The target was a DUF3391 domain-containing protein from Chitinibacteraceae, possibly a single domain of the full protein.

Target sequence: METRLPVSALQADLFISELDRPWIDTPFLIEGFLLESAEQLEQLKEYCQFVTVDIERSTGGVARWGFLTEKKFSAPPSFRRFNIKQ

Starting minibinder sequence: NNELSSEEEKELLEEYKKDGEKWMEENKKDMVDFILENGLSLSEGKAILWIIFENLVSALTGVAKRLKKKFSSEMRSYFEKVRKEVLDAVKKAQ

The predicted pose of the binder on its target:
Amino acid sequence: METRLPVSALQADLFISELDRPWIDTPFLIEGFLLESAEQLEQLKEYCQFVTVDIERSTGGVARWGFLTEKKFSAPPSFRRFNIKQ
Amino acid sequence: NNELSSEEEKELLEEYKKDGEKWMEENKKDMVDFILENGLSLSEGKAILWIIFENLVSALTGVAKRLKKKFSSEMRSYFEKVRKEVLDAVKKAQ
């Protein structure tokens, strides 16, 4: 499960799997990392506005409850009425 | 690739926006309760609410990528209103 978050919503223990810009334009040495430090968070805020978080590779409370929200907060039924390709 | 006419796209978008707004209002209390019952911090609550919004956008599985983007973009201000109301209610309950 991957989800897109603004950098203002990030906290430790989230796994950053994609950026809203090329990785080579940032100080990060490898593509993908577990957010562990204030320095990493400040770098994300400096270079990015939104990032993709991989919940399955994340740890901590947000990862645990992220899976539960998918079950608890199901989308309106009308959103699925148009999933047939024309 | 099938593309909707401009009028068909506008009608679908307005229907999705109306349903999405109604859904957010109907689930607002449950969002507050979820954060409180699970002891989430305000920071964790903020992240969870964004996850809920992104899941709503992702549920538009049978539509063109362009329409999904328009929905997400046009619903952001409404979602931010709901998010603030949820977080404010969480603060009052703490």

All structures and outcomes described here were predicted computationally, and none was tested in the laboratory.

## Design 1: I52V, A59I

With I52V and A59I in its second helix, the binder ranked far worse than the starting design. Binder I52 had rested against target T69 and F73, and A59 against target F79, but the variant could not be placed reliably on the target. Shortening one hydrophobic side chain may have left a gap, or enlarging the other may have crowded F79. The starting design remained the incumbent.

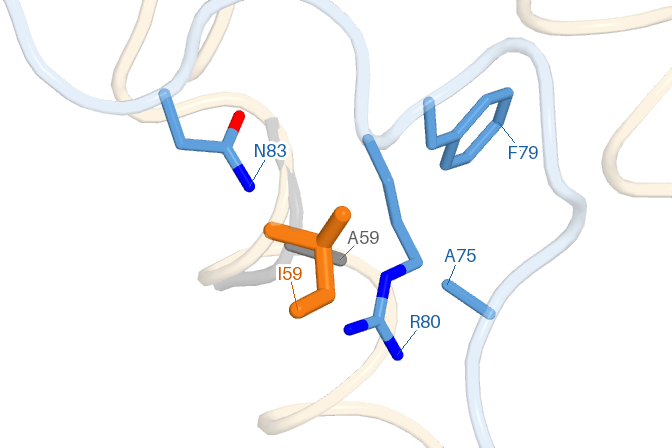
A59I is shown near target A75, F79, R80 and N83, with the old side chain gray, the new one orange and target residues blue. The close-ups each come from a single predicted structure, whose polar contacts are dashed; only those that persist from model to model count as bonds in the text.

## Design 2: E15D, I48Q, F71M

Predicted binding was sharply reduced by E15D, I48Q and F71M together, and no dependable complex emerged. In the incumbent, E15 had no stable partner, whereas I48 lay against target V62, W65 and T69, and F71 against target F79. A polar amide on that largely nonpolar patch was a plausible cause, as was the loss of an aromatic ring beside F79.

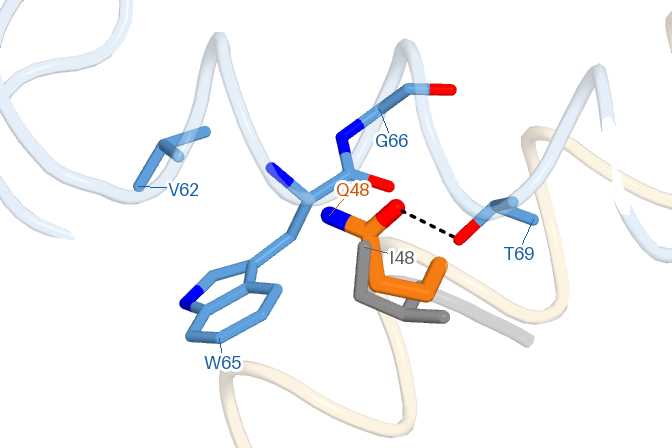
I48Q is shown with target V62, W65, G66 and T69.

## Design 3: Y16F, R76E

The pair Y16F and R76E was predicted to be helpful, and this design became the incumbent. In the first helix, F16 kept the tyrosine's contact with target F79, so the hydroxyl appeared dispensable. In the third, R76 had leaned on target F50, while E76 found no lasting partner. The contacts did not explain the gain or show which change supplied it.

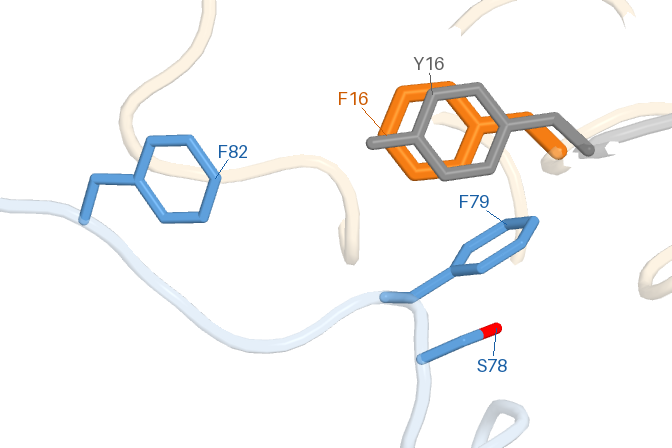
Y16F is shown with target S78, F79 and F82.

## Design 4: L40M, L42A

L40M and L42A improved predicted binding, and both were carried forward. Loop residue M40 lay against target W65, as leucine had, and position 42 stayed out of the interface. Around them, binder N38 gained a hydrogen bond to W65, E44 settled against the same tryptophan, and N55 formed a hydrogen bond to target T69, which I48 no longer touched. The flexible, unbranched methionine may have allowed a better fit around the indole ring.

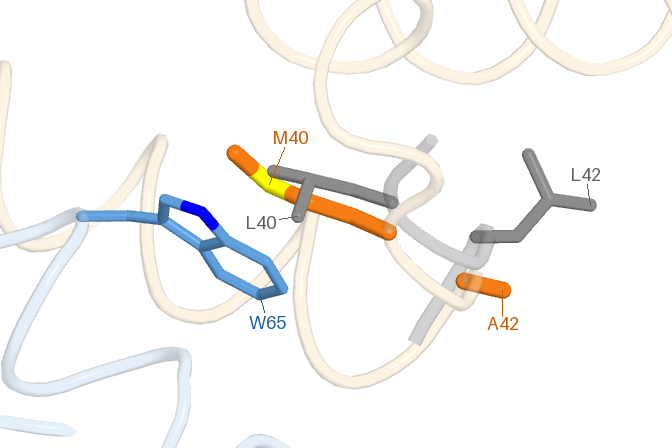
L40M and L42A are shown with target W65.

## Design 5: M40L, S43N

Combining the reversal M40L with S43N gave a design that ranked worse, so M40 and S43 stayed. Binder S43 had only grazed target A9, L10 and Q11, while N43 made a hydrogen bond to the L10 backbone. L40 still met target W65, but the bond from binder N55 to target T69 disappeared, consistent with methionine having supported that arrangement.

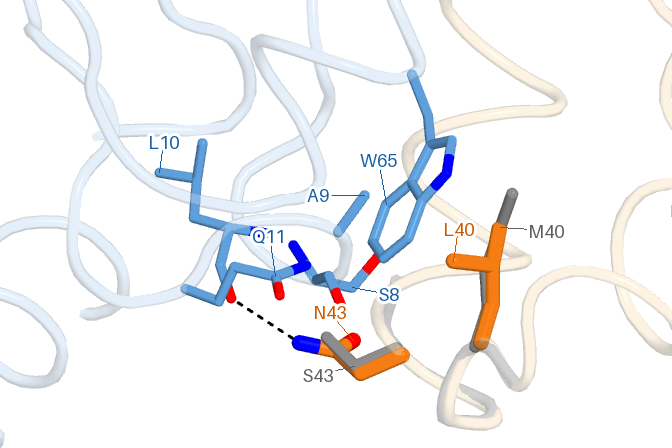
S43N and M40L are shown with target S8, A9, L10, Q11 and W65.

## Design 6: E21K, T61I

E21K and T61I left predicted binding essentially unchanged and were not adopted. Binder position 21 made no regular contact with either charge. In the loop after the second helix, T61 had brushed target F79, R80 and F82; I61 lay against R80 and formed a hydrogen bond between its backbone and that of F79. This closer approach brought no evident advantage.

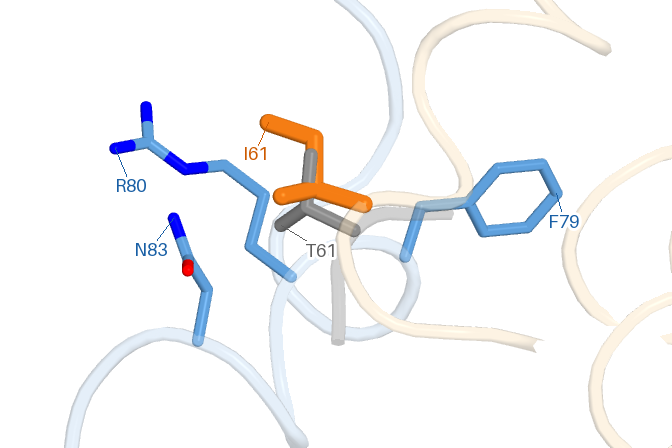
T61I is shown with target F79, R80 and N83.

## Design 7: F34Y, E44Q, E54K

The design carrying F34Y, E44Q and E54K ranked far below the incumbent, and its placement was uncertain. Binder F34 had nestled among target W65, L68, T69, K72 and F73, where an added hydroxyl might have been hard to accommodate. E44 had lain against target V62 and W65, and E54 had skimmed target T3 and R4. A lysine near that arginine could also have been repelled.

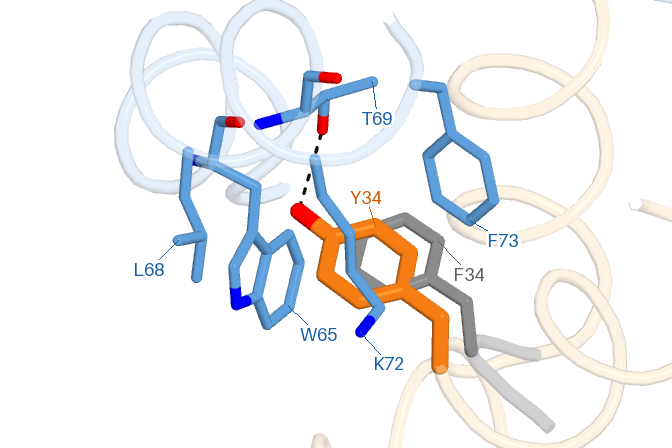
F34Y is shown with target W65, L68, T69, K72 and F73.

## Design 8: F34I, L56D

F34I with L56D was predicted to be very harmful, leaving no trustworthy binding geometry. Isoleucine removed the flat ring that had fitted between target W65 and F73. Aspartate put a charge where binder L56 had covered target A75, P76 and F79, a nonpolar surface with little to repay the cost of stripping water from a carboxylate. Either change could have been enough.

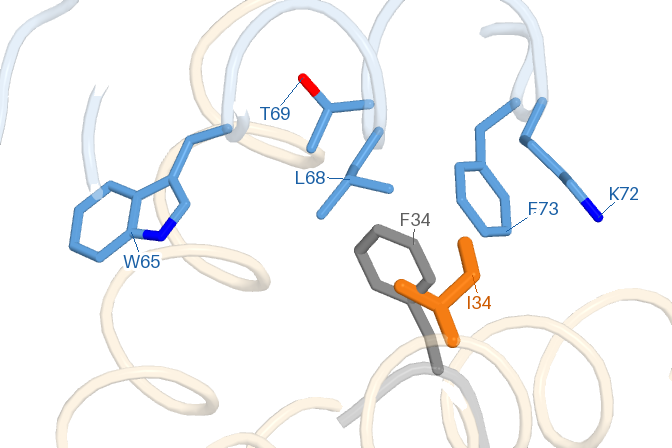
F34I is shown with target W65, L68, T69, K72 and F73.

## Design 9: F16L, L56T

F16L and L56T together were predicted to be harmless, though the incumbent was retained. Both new side chains still reached target F79, but T56 gave up the leucine's contacts with target A75 and P76. Binder N27 left target F73, while T61 gained a hydrogen bond to the backbone of target R81. The surroundings of F79 apparently tolerated somewhat smaller side chains with some nonpolar character.

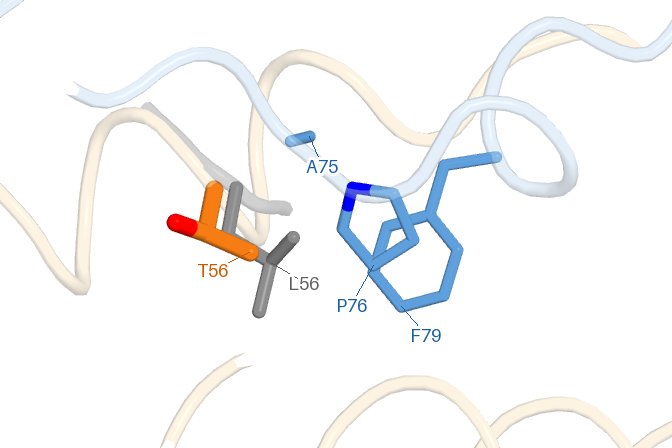
L56T is shown with target A75, P76 and F79.

## Design 10: E21K, M40L, T61I

With E21K, M40L and T61I, predicted binding fell steeply. Only M40L separated this variant from design 6, so the return to leucine accounted for the drop in this background. L40 still touched target W65, but the hydrogen bonds from binder N38 to W65 and from N55 to target T69 were lost. Binder I48 shifted from target V62 to T69, I61 met target F82, and K21 remained unengaged. Methionine seemed to matter through the positioning of its neighbors.

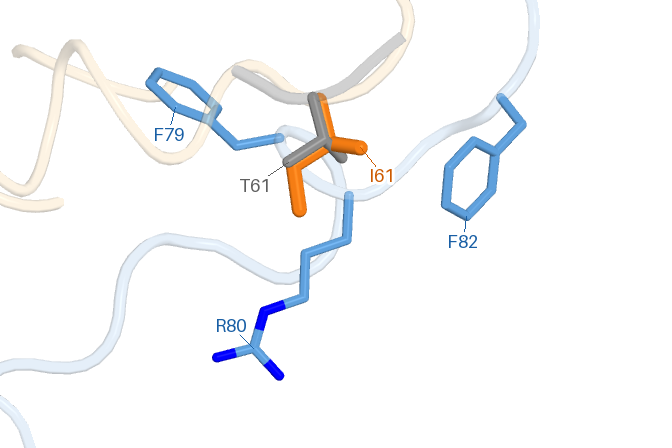
T61I is shown with target F79, R80 and F82.

## Design 11: D30N, E54P, V63L

A much worse ranking followed D30N, E54P and V63L. Binder N30 only skirted target F73, which D30 had contacted, P54 lost the glutamate's faint contact with target T3 and R4, and position 63 stayed clear of the target. Proline lacks the amide hydrogen that a helix needs and may have distorted the second helix. Along it, A47 gained target L5, I48 traded V62 for T69, and L56 left P76.

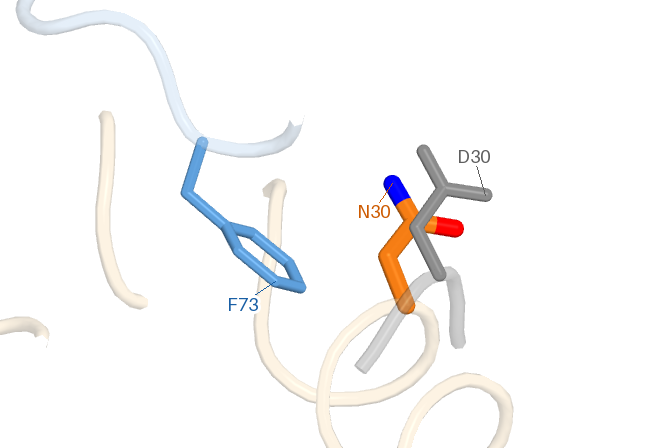
D30N is shown with target F73.

## Design 12: F16M, I52F

F16M and I52F greatly reduced predicted binding, and the complex could not be modelled with confidence. Binder F16 had adjoined target F79, but leucine had been tolerated there in design 9. Suspicion therefore fell more on position 52, where a rigid ring may not have fitted the space that isoleucine filled against target T69 and F73.

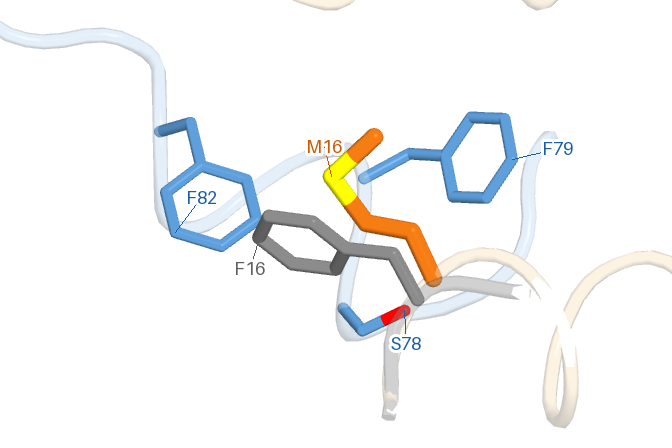
F16M is shown with target S78, F79 and F82.

## Design 13: F16L, A47L

Pairing F16L with A47L was predicted to be harmful. Binder L16 again kept contact with target F79. A47 had touched only target V62, whereas L47 also reached L5, Q11 and L14. Binder W50 gained target A9, but E44 lost V62, and K46 lost both A9 and its hydrogen bond to target S8. The larger side chain at 47 may have wedged its neighbors away from the target.

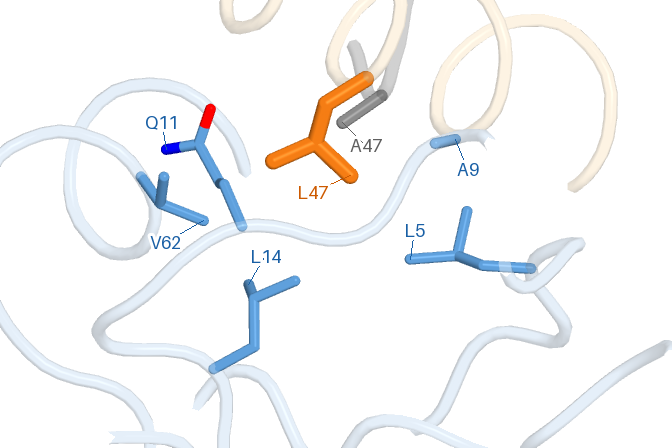
A47L is shown with target L5, A9, Q11, L14 and V62.

## Design 14: E44L, A47I

E44L and A47I ranked far worse than the incumbent. Binder L44 kept target W65, and I47 reached target L5, Q11 and L14, but both lost V62. So did I48, while I51 parted from target G66. Added hydrophobic bulk seemed to have displaced the second helix from this stretch of the target, again suggesting that position 47 suited a small residue.

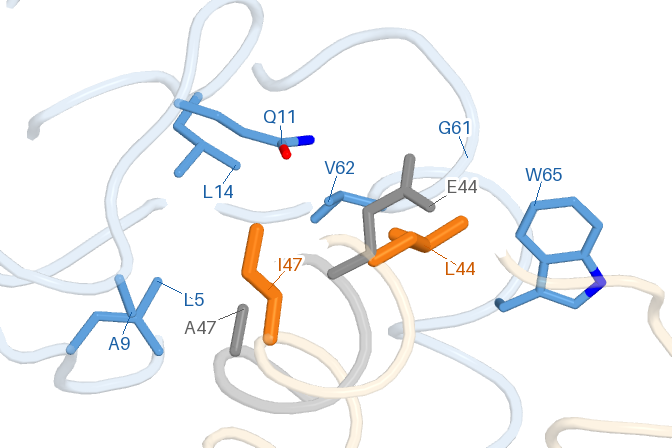
A47I and E44L are shown with target L5, A9, Q11, L14, G61, V62 and W65.

## Design 15: F34W, I52Y, L60I

The combination of F34W, I52Y and L60I was predicted to be strongly harmful. Binder W34 moved to target F67, L68 and K71, hydrogen bonding to the L68 backbone. Y52 kept target T69 and F73 and bonded to the backbones of L68 and K71, while I60 preserved the contact with target F79. However, binder positions 34, 38 and 40 all lost target W65. The larger rings had apparently rearranged the interface, and the new hydrogen bonds did not compensate.

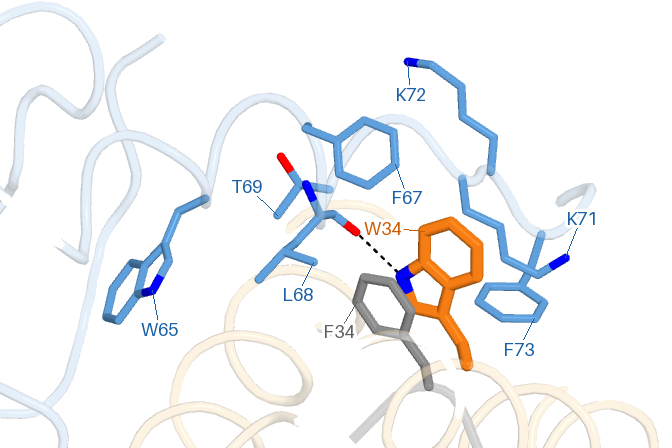
F34W is shown with target W65, F67, L68, T69, K71, K72 and F73.

## Design 16: S43A, E44K, I48V

Predicted binding was reduced by S43A, E44K and I48V. Binder A43 and K44 both met target Q11, and K44, still beside W65, added a salt bridge to target D13 and a hydrogen bond to the G60 backbone. Yet positions 44, 47 and 48 all lost target V62, K46 lost its bond to target S8, and I51 exchanged target T3 for I55. Covering V62 may have been worth more than an ion pair.

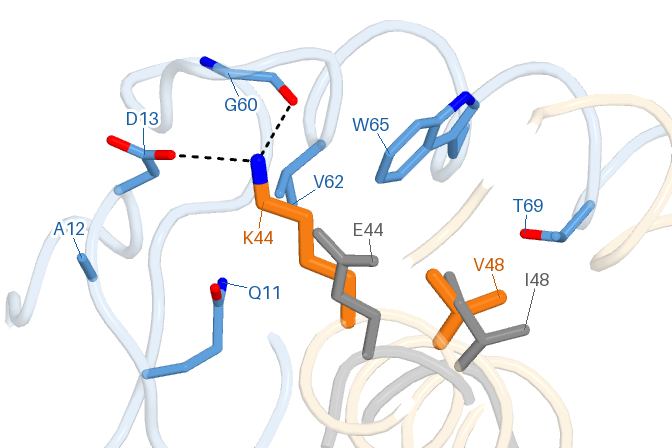
E44K and I48V are shown with target Q11, A12, D13, G60, V62, W65 and T69.

## Design 17: M31R, F34H

With M31R and F34H, the design ranked much worse and had no credible docked arrangement. Both original side chains had lain against target F73, with F34 also extending to W65. A charged arginine and a smaller, polar histidine were probably poor substitutes for that hydrophobic cover.

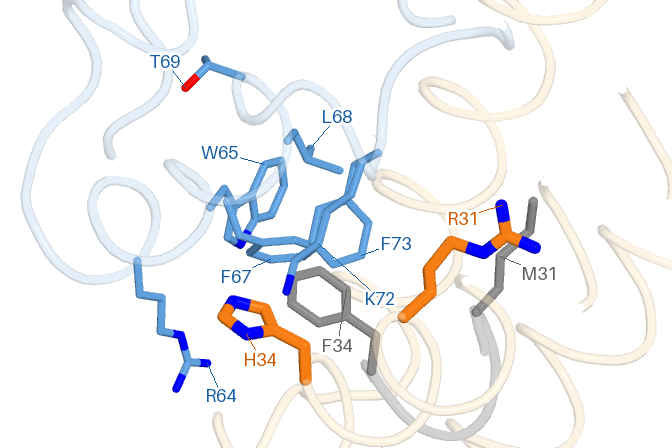
F34H and M31R are shown with target R64, W65, F67, L68, T69, K72 and F73.

## Design 18: T61I, A64S, R83E

T61I, A64S and R83E improved predicted binding and gave a new incumbent. Binder I61 rested against target N83, while positions 64 and 83 of the binder remained outside the interface. Binder V63 gained target F82, and E76 formed a salt bridge with target R4, although K46 lost its bond to target S8. Since T61I had brought no gain in design 6, the other changes may have helped indirectly, through loop shape or charge.

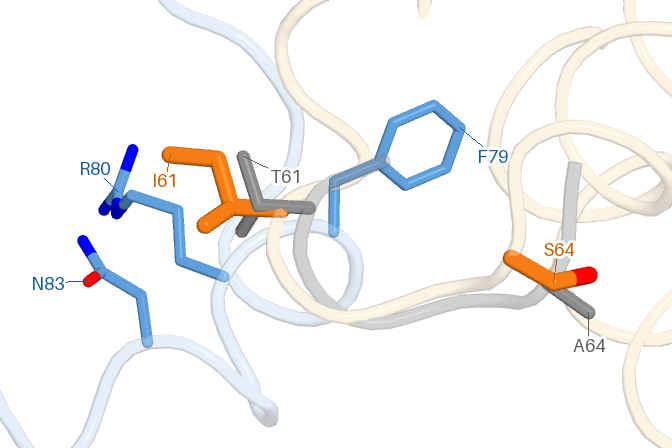
T61I and A64S are shown with target F79, R80 and N83.

## Design 19: D30N, E44S, L56S

D30N, E44S and L56S reduced predicted binding considerably and were discarded. Binder N30 kept target F73. S44 retained W65 and a hydrogen bond to target Q11 but no longer reached V62. S56 lost target P76 and scarcely met A75 and F79. Binder E54 gained target R4, while V63 lost F82. The two serines probably left too much nonpolar surface uncovered.

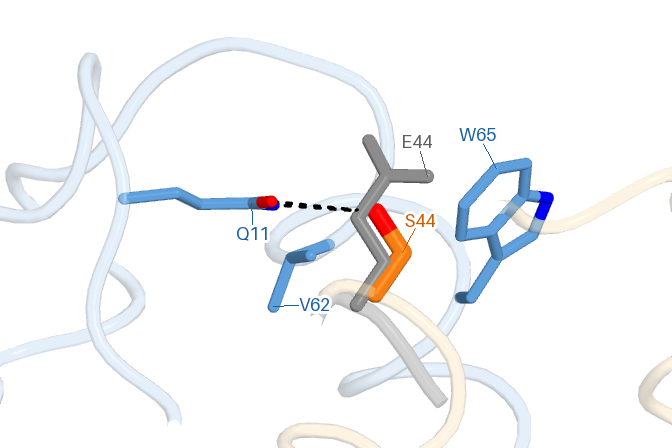
E44S is shown with target Q11, V62 and W65.

## The resulting binder

Design 18 was the best overall, ranking far better than the start, with a confidently predicted interface. It carried Y16F, L40M, L42A, T61I, A64S, R76E and R83E.

Final sequence: NNELSSEEEKELLEEFKKDGEKWMEENKKDMVDFILENGMSASEGKAILWIIFENLVSALIGVSKRLKKKFSSEMESYFEKVEKEVLDAVKKAQ

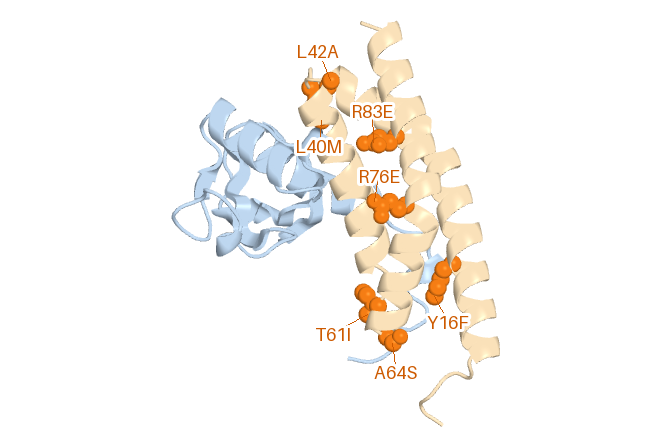
The whole final complex is shown with the target pale blue, the binder pale orange and side chains that differ from the start as orange spheres.

The predictions favored close-fitting, mostly hydrophobic cover over target V62, W65, F73 and F79. Around V62 and W65, that meant a flexible methionine at binder position 40, alanine at 47, isoleucine at 48 and the long glutamate side chain at 44, supported by hydrogen bonds from N38 to W65 and N55 to target T69. Target F73 was enclosed by binder W23, M31, F34 and I52. Every design replacing F34 or I52 ranked far worse, although neither was changed alone.

Target F79 was surrounded by binder F16, L56, A59, L60 and F71, and accepted leucine at 16 together with threonine at 56. Binder W50 covered target L5, P6 and F50. Acidic residues suited the flanking target arginines, with E54 and E76 pairing with R4, and E15 with R81.

The predictions argued against leucine at 40, extra bulk at 47 or 52, charged or very small polar residues on the hydrophobic patches, and proline within the second helix. New polar contacts were generally a poor exchange for the fit around target V62 and W65.